The starting design was an antibody Fv, modelled across a helix and the neighbouring strands of the NIF system FeS cluster assembly NifU C-terminal domain-containing protein from a Cryomorphaceae bacterium. All structures and binding outcomes here were computed, and none was measured.

Target sequence: MLVNSLHERIEKALDEVRPFLANDGGDVSFERIDGDTVEVKFHGSCVGCNVSDFTLKGGIETTVLKYAPEIKRVIAVKA

Starting Fv: VH: QVQLQQSGTELVMPGASVKMSCKASGYTFTSYYMHWVKQRPGQGLEWIGSIRPYTLLTSHNEKFKGKATLTVDESSSTAYMQLSSLTSEDSAVYFCSRGISKRSPFDYWGQGTSVTVSS VL: DIVLTQSPAILSVSPGERVSFSCRASQNVDDHLHWYQQRTNESPRLIIKYAKVLQSGIPSRFSGSGSGTDFTLSINSVESEDIADYYCQQTYGDPLTFGGGTKLELK

Structure prediction before any mutation:
Amino acid sequence: MLVNSLHERIEKALDEVRPFLANDGGDVSFERIDGDTVEVKFHGSCVGCNVSDFTLKGGIETTVLKYAPEIKRVIAVKA
Amino acid sequence: QVQLQQSGTELVMPGASVKMSCKASGYTFTSYYMHWVKQRPGQGLEWIGSIRPYTLLTSHNEKFKGKATLTVDESSSTAYMQLSSLTSEDSAVYFCSRGISKRSPFDYWGQGTSVTVSS
Amino acid sequence: DIVLTQSPAILSVSPGERVSFSCRASQNVDDHLHWYQQRTNESPRLIIKYAKVLQSGIPSRFSGSGSGTDFTLSINSVESEDIADYYCQQTYGDPLTFGGGTKLELK
């Protein structure tokens, strides 16, 4: 898979969750791909910063794996 | 505080090129796309293109392919746009703005750079 | 290109009145429709994102609604500082496009 294609599919997945994050004053940026792991950064109000590991796995990670099944996990990096 | 500081007014001759800058501060430069927008006097807003500083990937409105070249200097947190082969149609105010993705809203804007192409 | 049609071109209201701005997209943009305010000689300022989410620092008198193709920006009690041009923008499809704008003025 081309690097641009994978990056574009990850961004599409993040765009699906962004309106939901925005309702709570938060946002998410793509940072990098490290092997089969996607690194993201959370931004905005502390409501977005309080996203649990369960929420990450249940929402963002599930959506990313839908568009990019070669990815194994999504992790948050500190701002 | 997030701030986008744009370079000053440009008075240029037809056929020349101009390169303007947008210096970012108050946030992680590589986490956000930089967008460029044109506004002619008394006219609305027109998206020119976008660049992601981390990957250097660009996206352009087809109308501006060949006209506008987008670059960044990550070390100075500065985005640049060069306009080539200037005509009177290029006389406008040009804004930079950021968005967390290409498909996100433009949440902070620079003050604008006025370009006037003499006749 | 996705065309955004804003109406009316000019809204004239008295202070304290409720005002609504219309933006219609030529095709579905889901909720990727955003609203900007531009005062004279200033840069645009994001006020509503994703059709209905108020941007941080924007007064609660502003609200947004709609999805798909029909969108509305409302100010429930207009103040003099709200005098500006208002633009909608879609970020659903390429190229990104803006509406033609609606000018808000006081009577």
């Amino acid at each position: 898979m081309l690097v641009n294609s994978l990056h574009e599919r990850i961004e599409k997945a993040l765009d699906e969750v962004r309106p939901f994050l925005a309702n709570d004053g938060g946002d998410v940026s793509f940072e990098r791909i490290d092997g089969d792991t996607v690194e993201v950064k959370f931004h905005g109000s502390c409501v977005g910063c309080n996203v649990s590991d369960f929420t990450l796995k249940g929402g963002i990670e599930t959506t990313v794996l839908k568009y990019a099944p070669e990815i194994k996990r999504v992790i948050a990096v500190k701002a | 505080q997030v701030q986008l500081q744009q370079s000053g007014t440009e008075l240029v001759m037809p056929g020349a090129s101009v390169k303007m800058s947008c210096k970012a501060s108050g946030y992680t430069f590589t986490s956000y796309y930089m967008h460029w927008v044109k506004q002619r006097p008394g006219q609305g807003l027109e998206w020119i293109g976008s660049i992601r500083p981390y990957t250097l990937l660009t996206s352009h409105n087809e109308k501006f392919k060949g006209k506008a070249t987008l670059t960044v200097d990550e070390s100075s947190s500065t985005a640049y746009m060069q306009l080539s082969s200037l005509t009177s149609e290029d006389s406008a105010v040009y804004f930079c703005s950021r968005g967390i993705s290409k498909r996100s809203p433009f949440d902070y804007w620079g003050q604008g750079t006025s370009v006037t192409v003499s006749s | 290109d996705i065309v955004l049609t804003q109406s009316p071109a000019i809204l004239s209201v008295s202070p304290g009145e409720r005002v609504s701005f219309s933006c219609r997209a030529s095709q579905n943009v889901d909720d990727h429709l955003h609203w900007y305010q531009q005062r004279t000689n200033e840069s645009p300022r994001l006020i509503i994102k994703y059709a209905k989410v108020l941007q941080s620092g924007i007064p609660s008198r502003f609200s947004g609604s709609g999805s798909g193709t029909d969108f509305t920006l409302s100010i429930n009690s207009v103040e003099s500082e709200d005098i500006a041009d208002y633009y909608c923008q879609q970020t659903y499809g390429d190229p990104l496009t803006f509406g033609g704008g609606t000018k808000l003025e006081l009577k």

Numbering is sequential along each chain; binder residues are marked VH or VL, and unmarked residues are the target's. VH Ile100 lay between helix and strands, while VH Ser101 hydrogen-bonded to Asp15 and Arg18 on the helix. To one side, VH Arg52 formed a salt bridge with Glu11. To the other, VL Tyr50 covered Arg18, Pro19 and Ala22. Each mutant was compared with the parent, the best design up to that point.

The first mutant, VH S101Q, replaced the serine bonded to Asp15 and Arg18. It was predicted to bind worse and could not be placed reliably on the target. Glutamine can also form hydrogen bonds, but was probably too long for this spot.

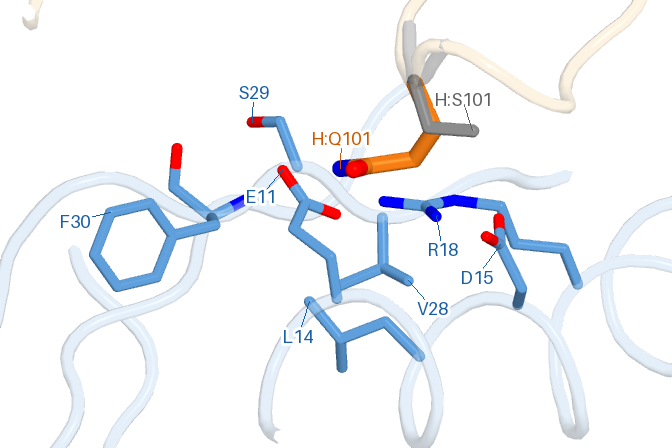
VH S101Q on the parent's pose near Asp15 and Arg18, with the old side chain gray, the new one orange and target residues blue. The close-ups each come from a single predicted structure, whose polar contacts are dashed; some don't hold up in repeat predictions, and the text doesn't count them.

VH L57W+I100E+S101N+R103Q altered that serine, a leucine grazing His7, an arginine against Asp15, and the isoleucine touching Arg18, Asp27, Ser29 and His43. Predicted affinity decreased, and the pose was uncertain. A glutamate near Asp27 may have been repelled, though no single edit could be blamed.

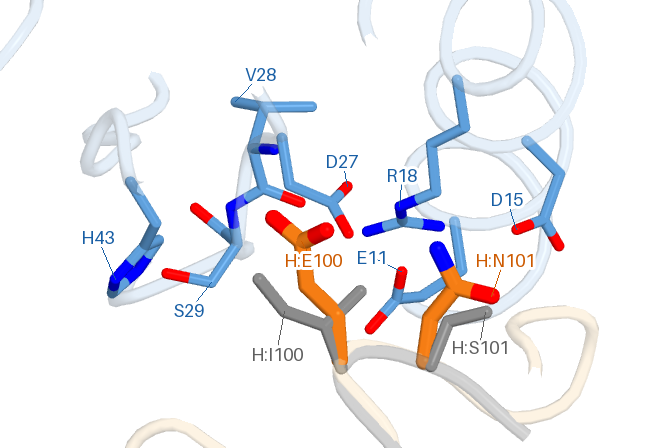
VH I100E+S101N on the parent's pose, among Asp15, Arg18, Asp27 and His43.

VH Y33K+R52T+S101T came with VL K52R. Besides the bonds of VH Arg52 and VH Ser101, the old residues made faint contacts: VH Tyr33 with His7 and Glu11, VL Lys52 with Asn23. The predicted effect was negative. No dependable pose emerged, perhaps because two polar anchors changed at once.

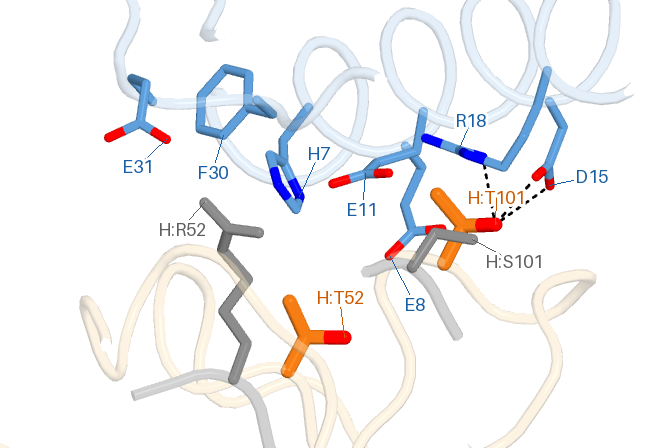
VH R52T+S101T with Glu11, Asp15, Arg18 and Phe30.

The next mutant joined VH L57Y to VL D31A+H32W+Y50F. VH Leu57 had skimmed His7 and VL His32 had skimmed Asp15, while VL Asp31 and VL Tyr50 both met Pro19. The modelled interaction got stronger, and this became the parent.

VH Tyr57 lay against His7 and Glu8, hydrogen-bonding to the latter. VL Trp32 covered Asp15 and Pro19, VL Phe50 kept the tyrosine's contacts, and VL Ala31 made no lasting contact. Nearby, VH Tyr33 gained a hydrogen bond to His7. Larger rings plausibly covered the helix better, proline being a good partner for an aromatic face, but the four edits were not separated.

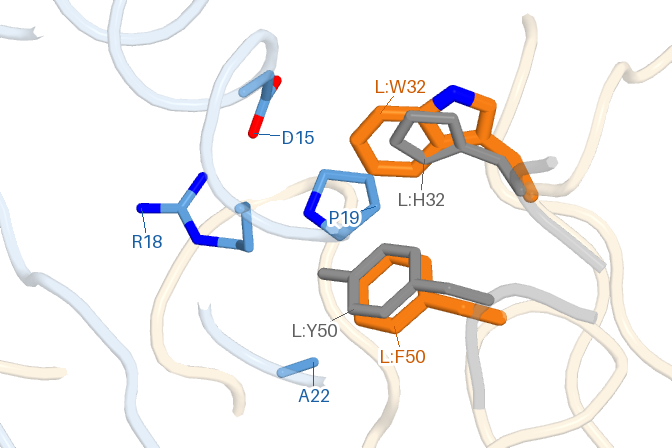
VL H32W+Y50F beside Asp15, Arg18, Pro19 and Ala22.

VH T28Q lengthened a residue that only just reached Lys41. Predicted affinity was essentially unchanged, and the edit was not kept. The glutamine hydrogen-bonded to Glu31 and Lys41, but VH Tyr33 lost its hold on Glu11, which may have cancelled the gain.

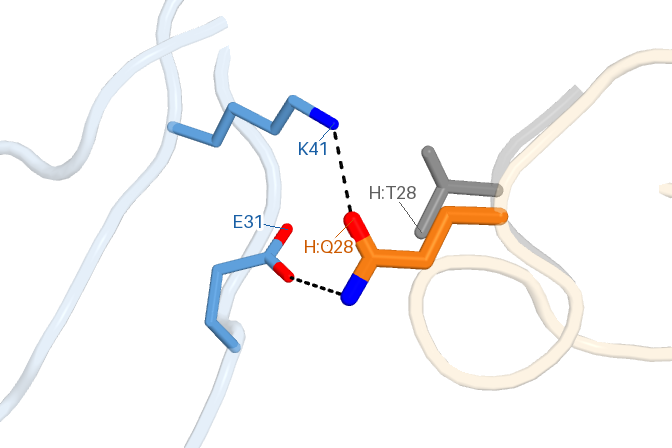
VH T28Q with Glu31 and Lys41.

VH Y33W replaced a tyrosine that hydrogen-bonded to His7 and Glu11. The mutant was predicted to bind about as well, so the parent stayed. Tryptophan merely brushed Glu11, and some neighbouring contacts vanished too. The contacts did not explain why these losses cost so little.

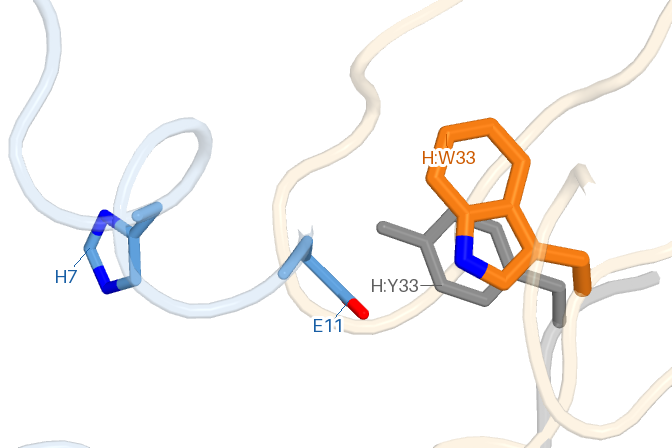
VH Y33W next to His7 and Glu11.

VH Y54F+S101G+S104Y was combined with VL V53T. VH Tyr54 had hydrogen-bonded to Arg32, both serines had bonded to Arg18, and VL Val53 had lightly touched Ala22 and Asn23. The predicted effect was strongly negative, with no reliable pose. Losing both small hydroxyl side chains at Arg18 was a plausible cause, though not an isolated one.

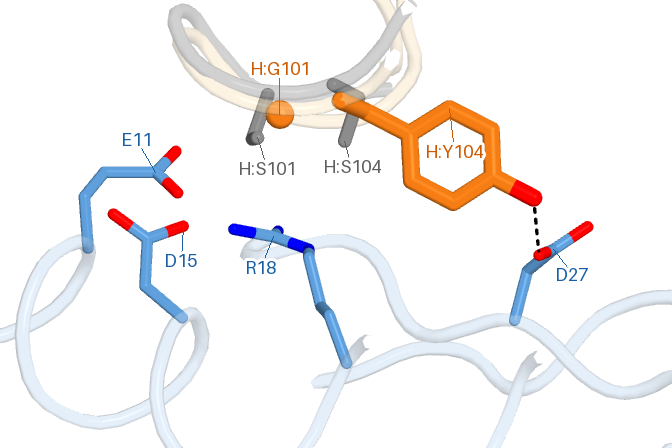
VH S101G+S104Y near Glu11, Asp15, Arg18 and Asp27.

VH R52F exchanged an arginine that, in this parent, rested on His7 and hydrogen-bonded to the backbone of Phe30 and Glu31. Predicted affinity increased greatly, and the edit was carried forward.

The new ring sat against His7 and Phe30. Around it, VH Ser31 gained a hydrogen bond to the Phe30 backbone, and VH Tyr54 reached Phe30 and bonded to the Ile33 backbone, although a few other contacts were lost. The arginine no longer showed its original salt bridge, so a neutral ring probably suited this aromatic patch better than a partly buried charge, while its neighbours satisfied the target's backbone.

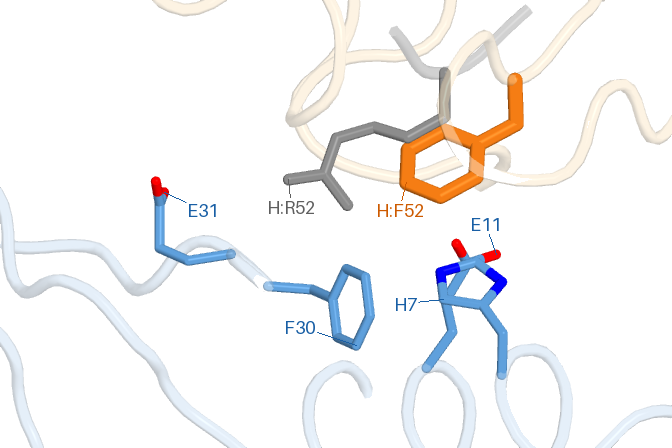
VH R52F among His7, Glu11, Phe30 and Glu31.

VH R103K changed a residue in marginal contact with Asp15. The modelled interaction got weaker. Lysine kept both the charge and the faint contact, leaving the decline unexplained.

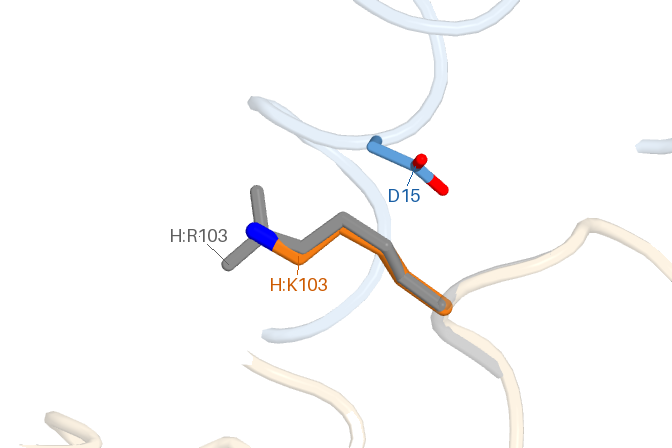
VH R103K near Asp15.

VH G99S added a side chain where glycine had no persistent contact with the target. This mutant was predicted to bind better and became the parent. Serine also stayed clear of the target, but VH Tyr57 gained contact with Asn4. The benefit was probably indirect, perhaps because serine restricted the flexibility of CDR-H3.

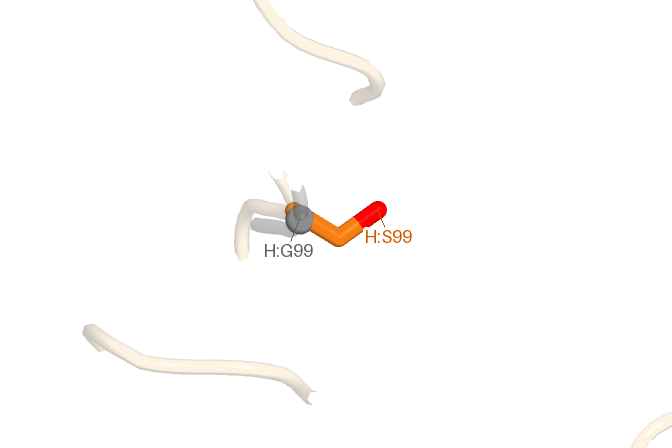
VH G99S, with no target residue close enough to draw.

VH R103K was then tried in the new parent, where the arginine still only grazed Asp15. Predicted affinity decreased sharply. Lysine made fuller contact with Asp15 and new bonds formed to His7, but VH Ile100 lost Arg18 and VH Ser31 lost the Phe30 backbone. Both results with lysine suggested that the arginine helped shape or position the loop.

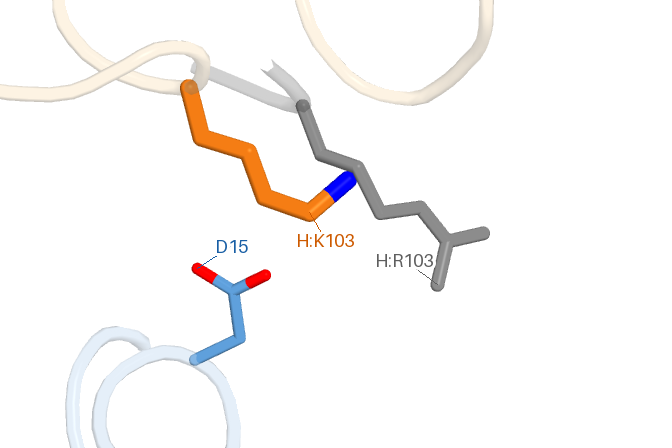
VH R103K and Asp15, in the parent carrying VH Ser99.

VL K49Y altered a framework lysine at the edge of Ala22. The modelled interaction got much weaker. The pose shifted, leaving tyrosine in loose contact with Gly25, Gly44 and Ser45, while VH Thr55 came away from Val3 and Asn4 and VH Ser31 lost its backbone bond. The bulky ring may have tilted the Fv off its seat.

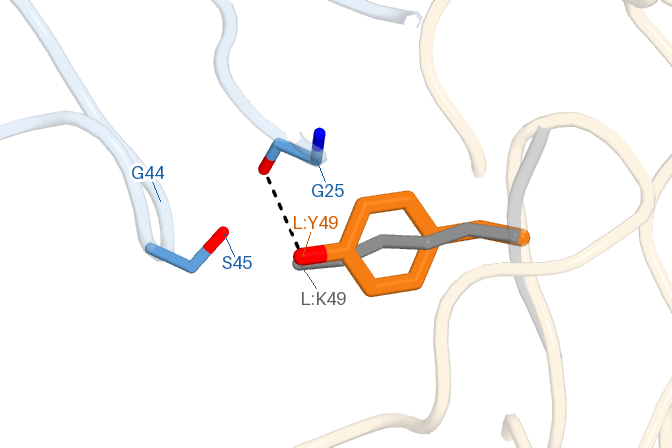
VL K49Y near Gly25, Gly44 and Ser45, with the parent laid onto the new pose.

VH S31H+Y57M+K102G+S104I involved all three heavy-chain loops. VH Ser31 had bonded to Phe30 and Glu31, the VH Lys102 backbone to Glu11, and VH Ser104 to Arg18, while VH Tyr57 touched Asn4. The mutant was predicted to bind far worse and had no trustworthy pose. Larger residues in place of the two serines may have broken close hydrogen bonds, but the other edits could also have contributed.

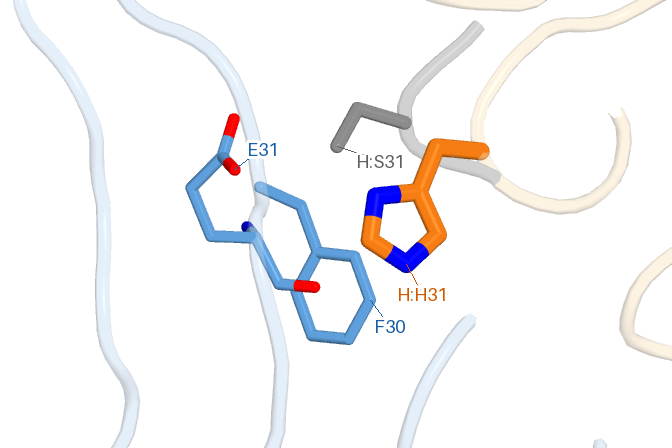
VH S31H beside Phe30 and Glu31.

VH I100A trimmed the side chain lying across Arg18, Asp27, Val28 and Ser29. The predicted effect was large and negative, and the complex could no longer be modelled with confidence. Alanine presumably left the space between helix and strand unfilled. Even charged and polar residues offer carbon surfaces that an isoleucine can cover.

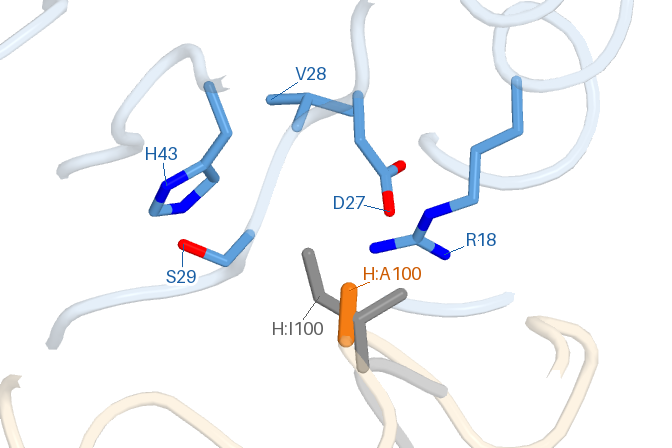
VH I100A among Arg18, Asp27, Val28, Ser29 and His43.

VH Y32L removed a ring that made only glancing contact with Ser29 and His43. Predicted affinity decreased steeply. Leucine did not engage the target, and despite gains at His7 and His43, the bonds from VH Ser31 and VH Tyr54 to the target's backbone disappeared. The tyrosine may have braced the loops that made them.

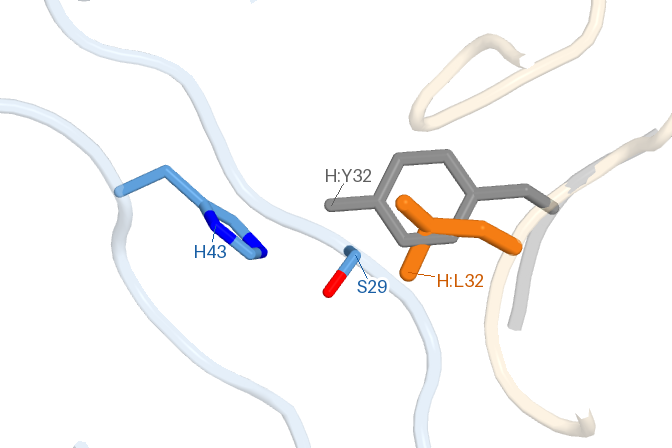
VH Y32L with Ser29 and His43.

VH F52K put a positive charge in place of the ring against His7 and Phe30. The modelled interaction became far weaker. Much like the earlier arginine, lysine touched His7 and bonded to the Phe30 backbone, and the contacts that VH Ser31 and VH Tyr54 had gained with phenylalanine were lost. This reversal supported a preference for a ring over a flexible cation.

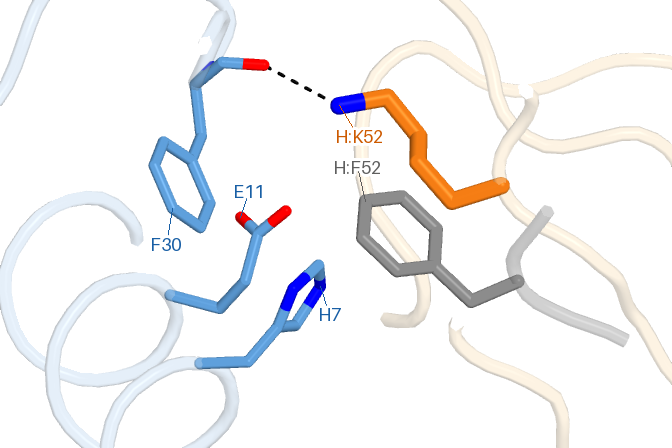
VH F52K near His7, Glu11 and Phe30.

VH Y54N shrank a residue that lay against Val3, Phe30 and Arg32 and bonded to the Ile33 backbone. The mutant was predicted to bind much worse, and its placement was unresolved. Asparagine probably lacked both the surface to cover this patch and the reach to make the bond.

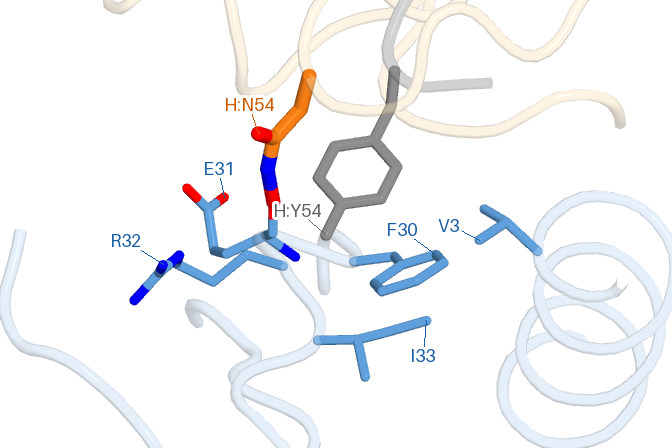
VH Y54N among Val3, Phe30, Arg32 and Ile33.

The best design overall carried VH R52F+L57Y+G99S and VL D31A+H32W+Y50F. It was predicted to bind far better than the start, with a confidently modelled interface.

Final Fv: VH: QVQLQQSGTELVMPGASVKMSCKASGYTFTSYYMHWVKQRPGQGLEWIGSIFPYTLYTSHNEKFKGKATLTVDESSSTAYMQLSSLTSEDSAVYFCSRSISKRSPFDYWGQGTSVTVSS VL: DIVLTQSPAILSVSPGERVSFSCRASQNVDAWLHWYQQRTNESPRLIIKFAKVLQSGIPSRFSGSGSGTDFTLSINSVESEDIADYYCQQTYGDPLTFGGGTKLELK

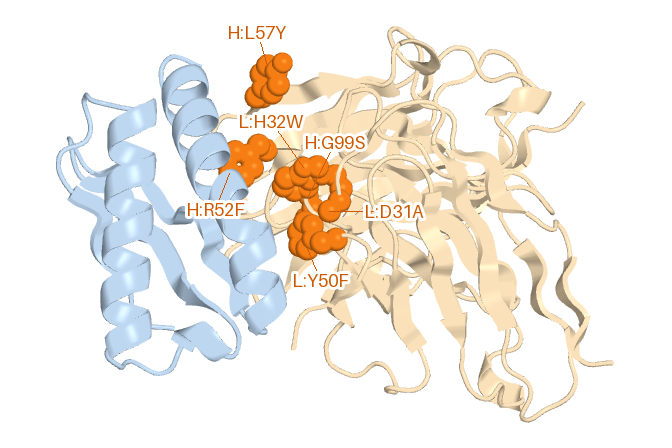
The final complex, with the target pale blue, the binder pale orange and side chains that differ from the start as orange spheres.

Taken together, the predictions favored aromatic cover on both sides of a closely fitted centre. On one side, VH Phe52 and VH Tyr54 met the patch around Phe30, with VH Ser31 bonding to the strand and VH Thr55 and VH Tyr57 against the start of the helix. On the other, VL Trp32 and VL Phe50 flanked Pro19, though they and VH Tyr57 were introduced only as part of a group. The centre called for a bulky aliphatic residue at VH 100 and a small hydroxyl at VH 101, and probably at VH 104, to meet Asp15 and Arg18.

The predictions also favored VH Tyr32, VH Ser99, VH Arg103 and VL Lys49, despite their having little or no target contact. They disfavored a cation at VH 52, smaller side chains at VH 54 or VH 100, a longer one at VH 101, and edits that gained side-chain contacts while giving up the hydrogen bonds to the target's strand backbone.